# Reviewing a Minibinder Against a Bacillus cereus Group Minor Capsid Protein

The surface covered by the binder is a patch of strands edged by loops. Greasy side chains sit beside charged and polar ones, so a binder needs both close packing and well-matched polar contacts. The target is a minor capsid protein from the Bacillus cereus group, and the chain used may be one domain of it. The binder is a 73-residue helical minibinder.

Target sequence: MIEVIDYLMNHIKTKLSSTIVYAPIKVDTLEIGTVSSPKKSIALRLIPSPSGAQYLEGELINRSFQLLTKSPNQKEALASCEAITKELRKLTKGQQPQINNELKITIFEVYVEPAFVEITEAKEYIYTAMFRAEILEN

Starting binder sequence: DRELTQRLYMELDPYAVSLFNGFDPRDPAQRARLQARLDDAARRARELLRENPASPELRREIEAYIEWIRARI

Here is the predicted structure of the unmutated complex.
Amino acid sequence: MIEVIDYLMNHIKTKLSSTIVYAPIKVDTLEIGTVSSPKKSIALRLIPSPSGAQYLEGELINRSFQLLTKSPNQKEALASCEAITKELRKLTKGQQPQINNELKITIFEVYVEPAFVEITEAKEYIYTAMFRAEILEN
Amino acid sequence: DRELTQRLYMELDPYAVSLFNGFDPRDPAQRARLQARLDDAARRARELLRENPASPELRREIEAYIEWIRARI
Repeated sequence: MIEVIDYLMNHIKTKLSSTIVYAPIKVDTLEIGTVSSPKKSIALRLIPSPSGAQYLEGELINRSFQLLTKSPNQKEALASCEAITKELRKLTKGQQPQINNELKITIFEVYVEPAFVEITEAKEYIYTAMFRAEILEN
Repeated sequence: DRELTQRLYMELDPYAVSLFNGFDPRDPAQRARLQARLDDAARRARELLRENPASPELRREIEAYIEWIRARI
């Protein structure tokens, strides 16, 4: 499902300002900070699907994604998480994105709204949101 | 229930995040500390499931997430 992650990352970078997307969006991992060198980082990762249900209708695929935003500036991390979530909430409201010849995102929903995760030892604030996608595979 | 789902994931998610934000699997003290914190979080999550109406699907989902995190410590 790297194609879907790449699409989401590109959509976010294209639609939102560098103030909101204050760091390169990484796959799976955040950049590690230290007390003397705290880091700003954003990551998008694939997480376990809450259901393993198979669809008898064939080609619908369920995937879950997690957004993580980290910054030593708490308001920056929160604002990024909220704005990215607001943008992704709209992803299928109009036209369902066709990612390639074989994959289309038919539903994309927020199931964990932006929320505080923790303060790291480097005094970096982490916020998260989680999304669930239905993907049609032709 | 979205609110219950969000509360459950927020009890567990800090430990999933720790696996990917500077956790050193070679350090036994870090592993032990993370395991103990996960045990506490799992206990609170299960308590929330007992005190609130939750579908069997949500219950299985949360237990699977706990095991997913634990397997990676």

On the target, the strands supply Arg45, Leu46, Gln66, Leu68, Val112, Val117, Ile126 and Met130, among others. The loops add Leu30, Ile47, Pro48, Pro50 and Glu113. The starting binder had no reliably predicted placement on this surface. All structures and outcomes below were computed from modelled interfaces; none was measured in an experiment.

## Glutamine 6 to leucine with aspartate 13 to asparagine

This variant paired two replacements on the binder's helix 1, and predicted binding to the target dropped. The parent stayed as the starting design. Neither residue had a trustworthy placement before or after, so the contacts cannot explain the result or divide it between the two changes.

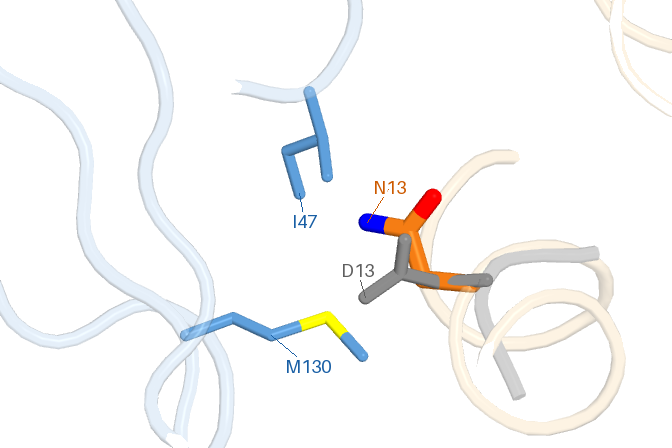
Close-up of aspartate 13 to asparagine, with the old side chain gray, the new one orange and the target's Ile47 and Met130 blue; the old binder is laid onto the new pose. Throughout, dashed lines are the polar contacts of just the one model drawn; the description keeps to bonds found in a majority of the models.

## Phenylalanine 20 to alanine

The model placed phenylalanine 20 to alanine, on helix 1, far above the parent for predicted binding, and the replacement was carried forward. Phe20 had no dependable contacts to compare. In the new model, the backbone of Ala20 hydrogen-bonded with the backbone of the target's Leu30, and its small side chain rested against Arg45. A likely reason is size: alanine takes up much less room than phenylalanine, which may allow a closer approach here.

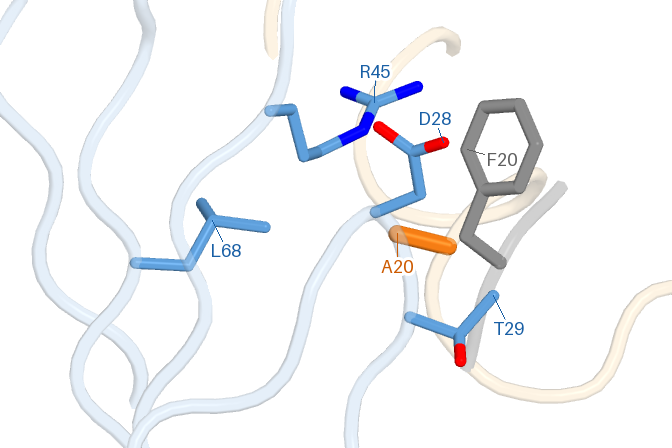
Close-up of phenylalanine 20 to alanine, with the target's Asp28, Thr29, Arg45 and Leu68.

## Glutamine 6 to arginine with valine 17 to leucine

The takeaway for this pair on helix 1 was that predicted binding deteriorated badly, so the parent was kept. In the parent, Gln6 lay against the target's Val112 and Glu113, and its side chain hydrogen-bonded to the backbone of Glu113. Val17 nestled against Leu68, Val117 and Ile126. With both residues changed, neither could be placed with confidence. Arginine brings charge and leucine brings extra bulk, but this variant cannot say which mattered.

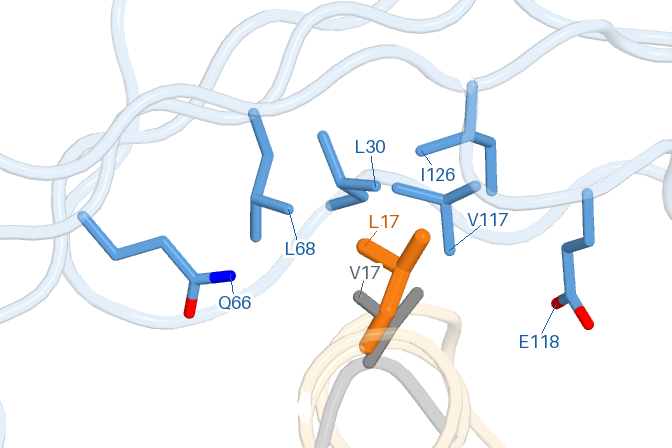
Close-up of valine 17 to leucine, with the target's Leu30, Gln66, Leu68, Val117, Glu118 and Ile126.

## Tryptophan 68 to phenylalanine

Tryptophan 68 to phenylalanine was tried on helix 3, and predicted binding dropped; the parent was unchanged. Trp68 had covered the target's Ile47 and Pro48, whereas Phe68 kept only Pro48. The binder's Tyr65 picked up contact with Ile47, but that did not restore the parent's standing. The smaller ring probably covers this greasy patch less fully.

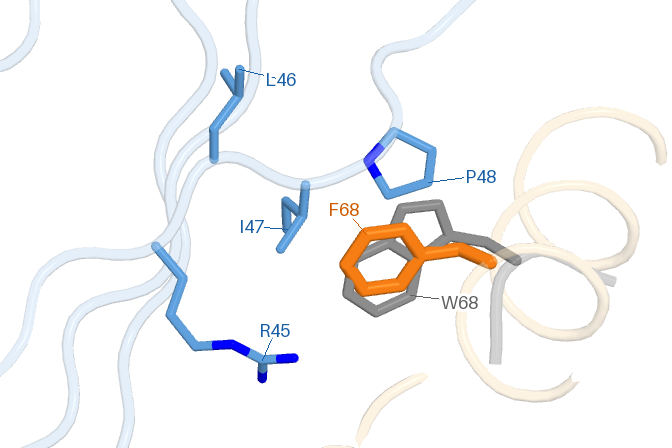
Close-up of tryptophan 68 to phenylalanine, with the target's Arg45, Leu46, Ile47 and Pro48.

## Glutamine 6 to glutamate

Glutamine 6 to glutamate ranked far below the parent in predicted binding and was not kept. Gln6 had touched Val112 and Glu113 and hydrogen-bonded to the Glu113 backbone. Glu6 had no dependable placement. The two side chains are similar in size, so the added negative charge, close to the target's own Glu113, is a plausible cause.

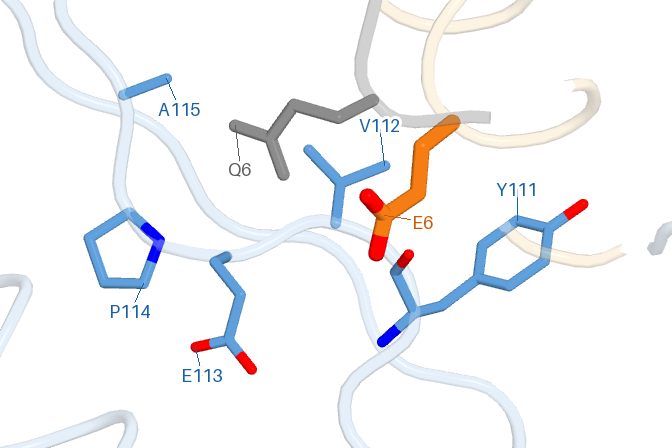
Close-up of glutamine 6 to glutamate, with the target's Tyr111, Val112, Glu113, Pro114 and Ala115.

## Tyrosine 9 to isoleucine

For tyrosine 9 to isoleucine, on helix 1, the takeaway was a large deterioration in predicted binding. The parent kept its tyrosine, which lay against the target's Tyr111, Val112 and Met130. Isoleucine is greasy too, but its position could not be modelled with confidence. The loss of a broad aromatic ring may be what counted.

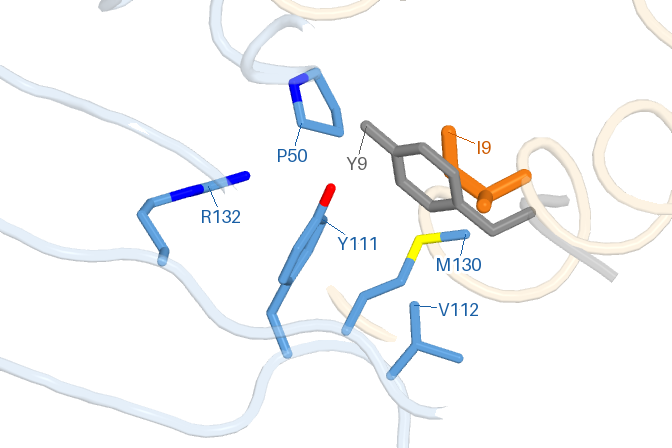
Close-up of tyrosine 9 to isoleucine, with the target's Pro50, Tyr111, Val112, Met130 and Arg132.

## Tyrosine 9 to arginine

Tyrosine 9 to arginine was tried at the same position, and predicted binding again dropped sharply, leaving the parent in place. The contacts with Tyr111, Val112 and Met130 gave way to an uncertain placement. Arginine is long but charged and lacks an aromatic ring, which probably suits this largely nonpolar pocket poorly.

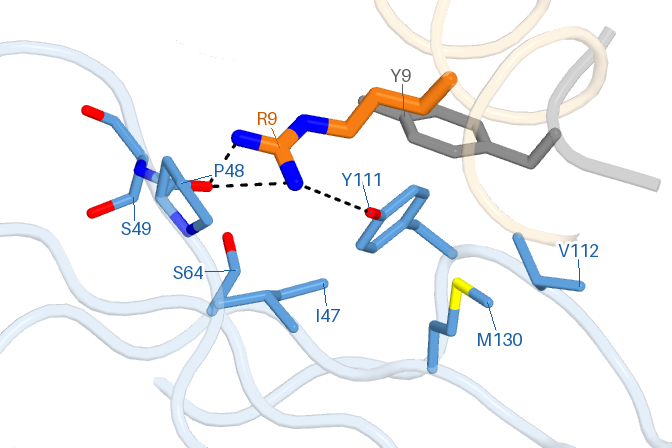
Close-up of tyrosine 9 to arginine, with the target's Ile47, Pro48, Ser49, Ser64, Tyr111, Val112 and Met130.

## Arginine 2 to tyrosine

Arginine 2 to tyrosine, near the start of helix 1, ranked below the parent in predicted binding and was dropped. Arg2 formed a salt bridge with the target's Glu113, although it also sat near the like-charged Arg89. Tyr2 merely grazed Tyr111 and Glu113. Losing the opposite charge facing Glu113 likely outweighed any relief from repulsion.

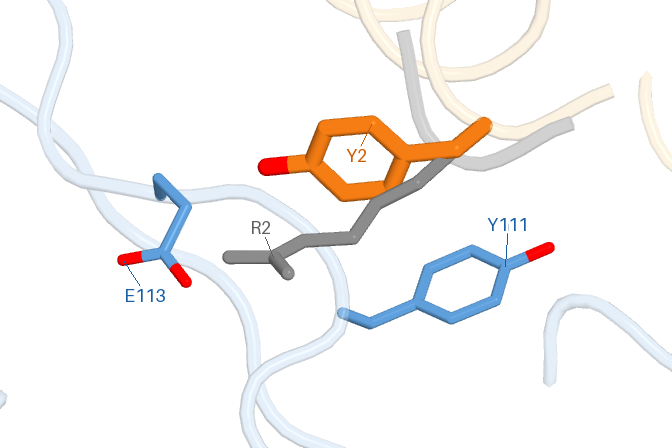
Close-up of arginine 2 to tyrosine, with the target's Tyr111 and Glu113.

## Glutamine 6 to lysine

The takeaway for glutamine 6 to lysine was weaker predicted binding, so Gln6 remained in the parent. Lys6 kept only a faint touch on Val112 and lost the hydrogen bond to the Glu113 backbone. Contacts slipped elsewhere on the binder too: Tyr9 with Val112, Met10 with Thr128, and Asn21 with Leu30. A positive charge might have been expected to suit Glu113, yet it did not make up for the missing glutamine contacts.

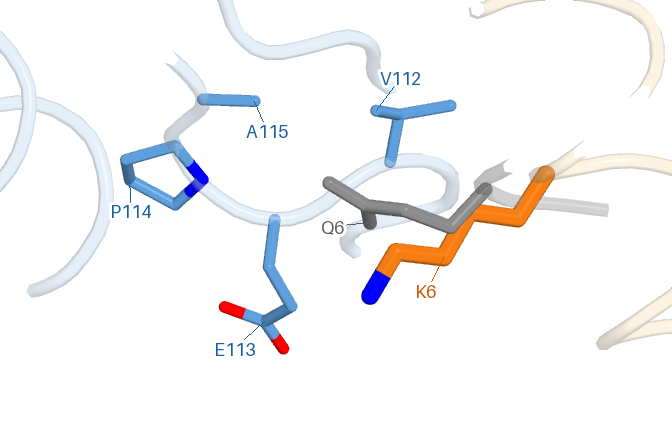
Close-up of glutamine 6 to lysine, with the target's Val112, Glu113, Pro114 and Ala115.

## Aspartate 13 to proline

Aspartate 13 to proline was tried on helix 1, and predicted binding fell far below the parent, which was retained. Asp13 had hydrogen-bonded to the target's Gln66 and touched Met130. Pro13 had no reliable placement. Proline's side chain has no polar group with which to replace the bond to Gln66, a probable part of the loss.

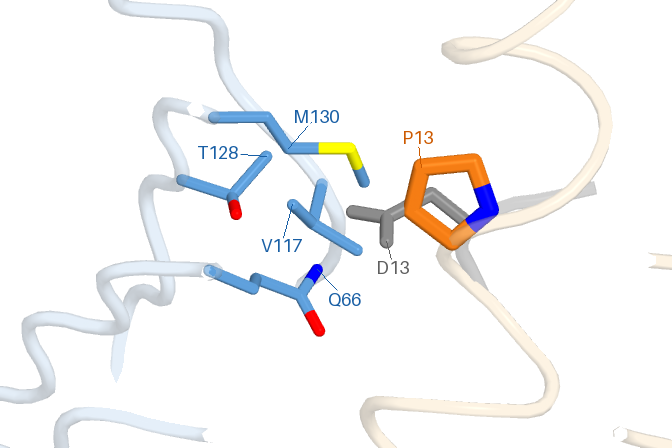
Close-up of aspartate 13 to proline, with the target's Gln66, Val117, Thr128 and Met130.

## Tryptophan 68 to glutamine

Tryptophan 68 to glutamine ranked far below the parent in predicted binding, and Trp68 was kept. Its contacts with Ile47 and Pro48 were replaced by a side chain whose placement was uncertain. Glutamine is polar and has no ring, so it is probably a poor stand-in on this greasy patch.

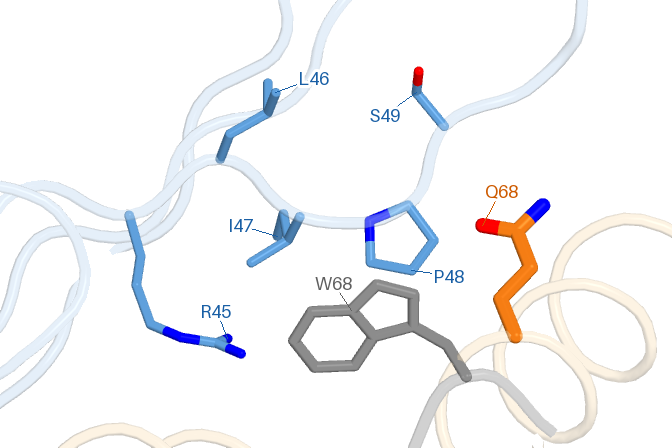
Close-up of tryptophan 68 to glutamine, with the target's Arg45, Leu46, Ile47, Pro48 and Ser49.

## Glutamine 6 to aspartate

The takeaway for glutamine 6 to aspartate was a large deterioration in predicted binding; the parent did not change. The contacts with Val112 and Glu113, including the hydrogen bond to the Glu113 backbone, had no dependable successor. Aspartate is both shorter than glutamine and negatively charged, and either property could hurt beside Glu113.

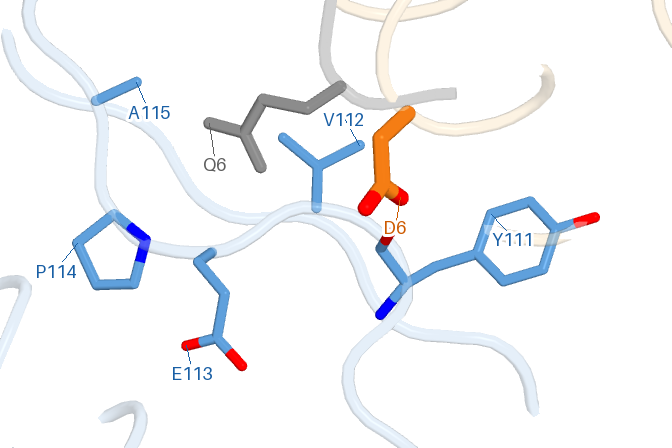
Close-up of glutamine 6 to aspartate, with the target's Tyr111, Val112, Glu113, Pro114 and Ala115.

## Tyrosine 65 to serine

Tyrosine 65 to serine was tried on helix 3, and predicted binding dropped, so the parent stood. Tyr65 had rested against the target's Pro48, which Ser65 scarcely reached. Farther away, Gln6 lost its contacts with Glu113, including the backbone hydrogen bond, and Asn21 lost Leu30. Serine is probably too small to cover Pro48 as tyrosine did.

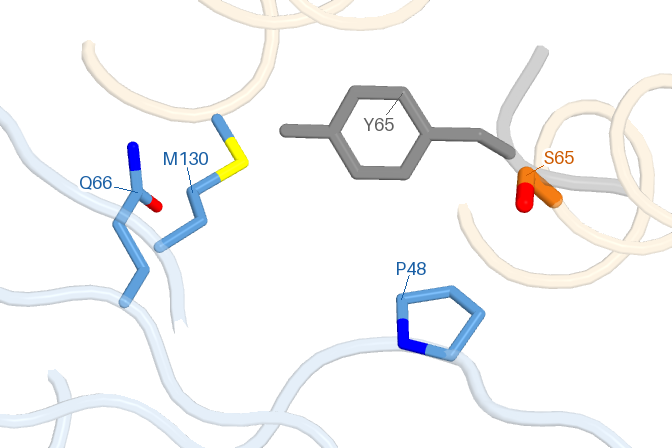
Close-up of tyrosine 65 to serine, with the target's Pro48, Gln66 and Met130.

## Glutamine 6 to phenylalanine

Glutamine 6 to phenylalanine ranked far below the parent in predicted binding and was set aside. Gln6's contacts with Val112 and Glu113 were again lost to an unreliable placement. Phenylalanine might suit Val112, but its side chain cannot hydrogen-bond to the Glu113 backbone as glutamine's did, which may explain the drop.

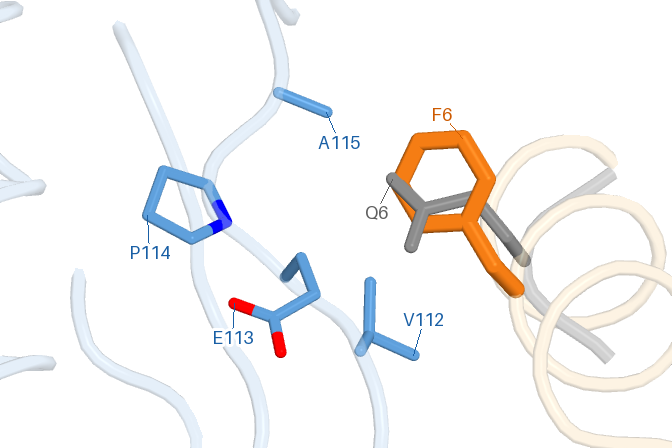
Close-up of glutamine 6 to phenylalanine, with the target's Val112, Glu113, Pro114 and Ala115.

## Aspartate 13 to asparagine

The takeaway for aspartate 13 to asparagine, now made alone, was a large improvement in predicted binding, and Asn13 entered the parent. Asp13 had hydrogen-bonded to Gln66 and touched Met130; Asn13 kept the bond but not the Met130 contact. The contacts alone therefore do not explain the gain. Asparagine is close to aspartate in size but neutral, so removing the charge may have helped.

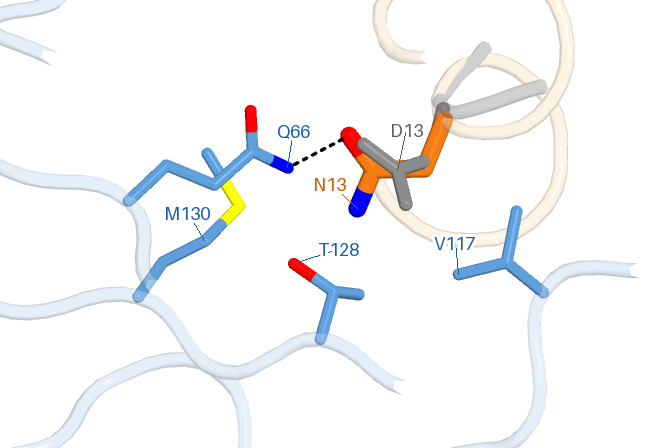
Close-up of aspartate 13 to asparagine, with the target's Gln66, Val117, Thr128 and Met130.

## Asparagine 13 to glutamine

Asparagine 13 to glutamine was tried next, and predicted binding dropped far below the new parent, which kept Asn13. Gln13 still hydrogen-bonded to Gln66 and even added contacts with the target's Val117 and Thr128. The listed contacts do not account for the loss. Glutamine has the same amide group on a longer side chain, so the extra length may be the problem.

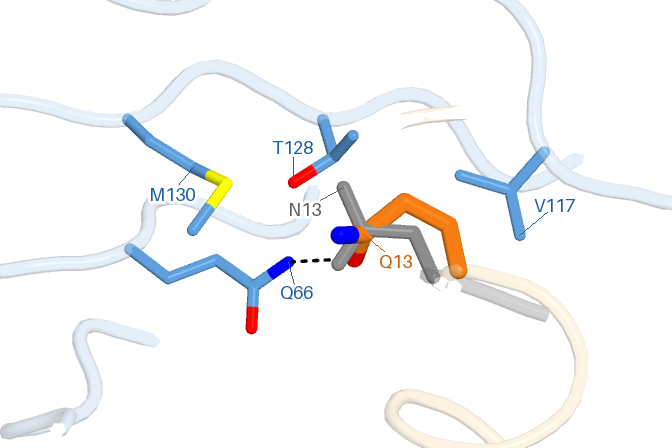
Close-up of asparagine 13 to glutamine, with the target's Gln66, Val117, Thr128 and Met130.

## Tyrosine 15 to proline with alanine 16 to serine

Tyrosine 15 to proline and alanine 16 to serine, together on helix 1, ranked above the parent in predicted binding, and both were carried forward. Residue 15 had no steady target contact before or after. Residue 16 kept its backbone hydrogen bond to Arg45, and Ser16 added another hydrogen bond to that residue. Elsewhere, the binder's Arg37 gained a salt bridge with the target's Glu118. Serine's polar side chain may have contributed, but the pair was not separated.

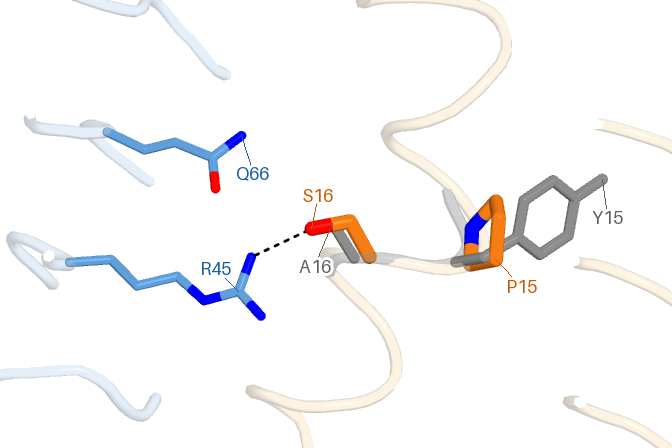
Close-up of alanine 16 to serine and tyrosine 15 to proline, with the target's Arg45 and Gln66.

## The best design

The overall best design carries phenylalanine 20 to alanine, aspartate 13 to asparagine, tyrosine 15 to proline and alanine 16 to serine. It ranked far above the starting design in predicted binding, with a confidently modelled interface.

Final binder sequence: DRELTQRLYMELNPPSVSLANGFDPRDPAQRARLQARLDDAARRARELLRENPASPELRREIEAYIEWIRARI

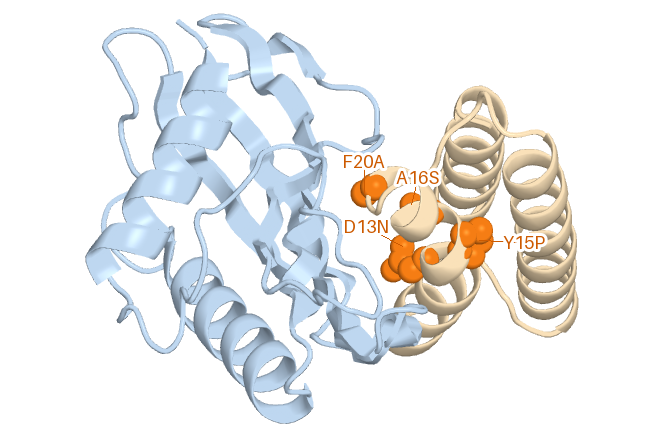
The whole final complex, with the target pale blue, the binder pale orange and the side chains that differ from the start shown as orange spheres.

## What this target wants from a binder

The predictions favor a neutral, polar glutamine at position 6, able to reach Val112 and the Glu113 backbone. Acidic, basic and aromatic replacements there all lost ground. Leucine was tested only alongside another change, so its own effect is unsettled.

Position 9 favors tyrosine against Tyr111, Val112 and Met130; neither a greasy, non-aromatic side chain nor a charged one replaced it. On helix 3, Trp68 and Tyr65 cover the Ile47 and Pro48 region, where the predictions favor large aromatics over smaller or polar side chains.

Position 13 favors a short, neutral amide facing Gln66. Proline and the longer glutamine are best avoided, and aspartate ranked below asparagine when compared directly. Position 20 favors small alanine near Leu30 and Arg45 over bulky phenylalanine.

Some lessons remain tentative. Val17 fits among Leu68, Val117 and Ile126, but leucine was never tested there alone. Ser16 and Pro15 are worth keeping as a pair until they are separated. Opposite charges also look useful: Arg37 with Glu118, and Glu61 with Arg132, appear in the final model, though neither binder residue was varied.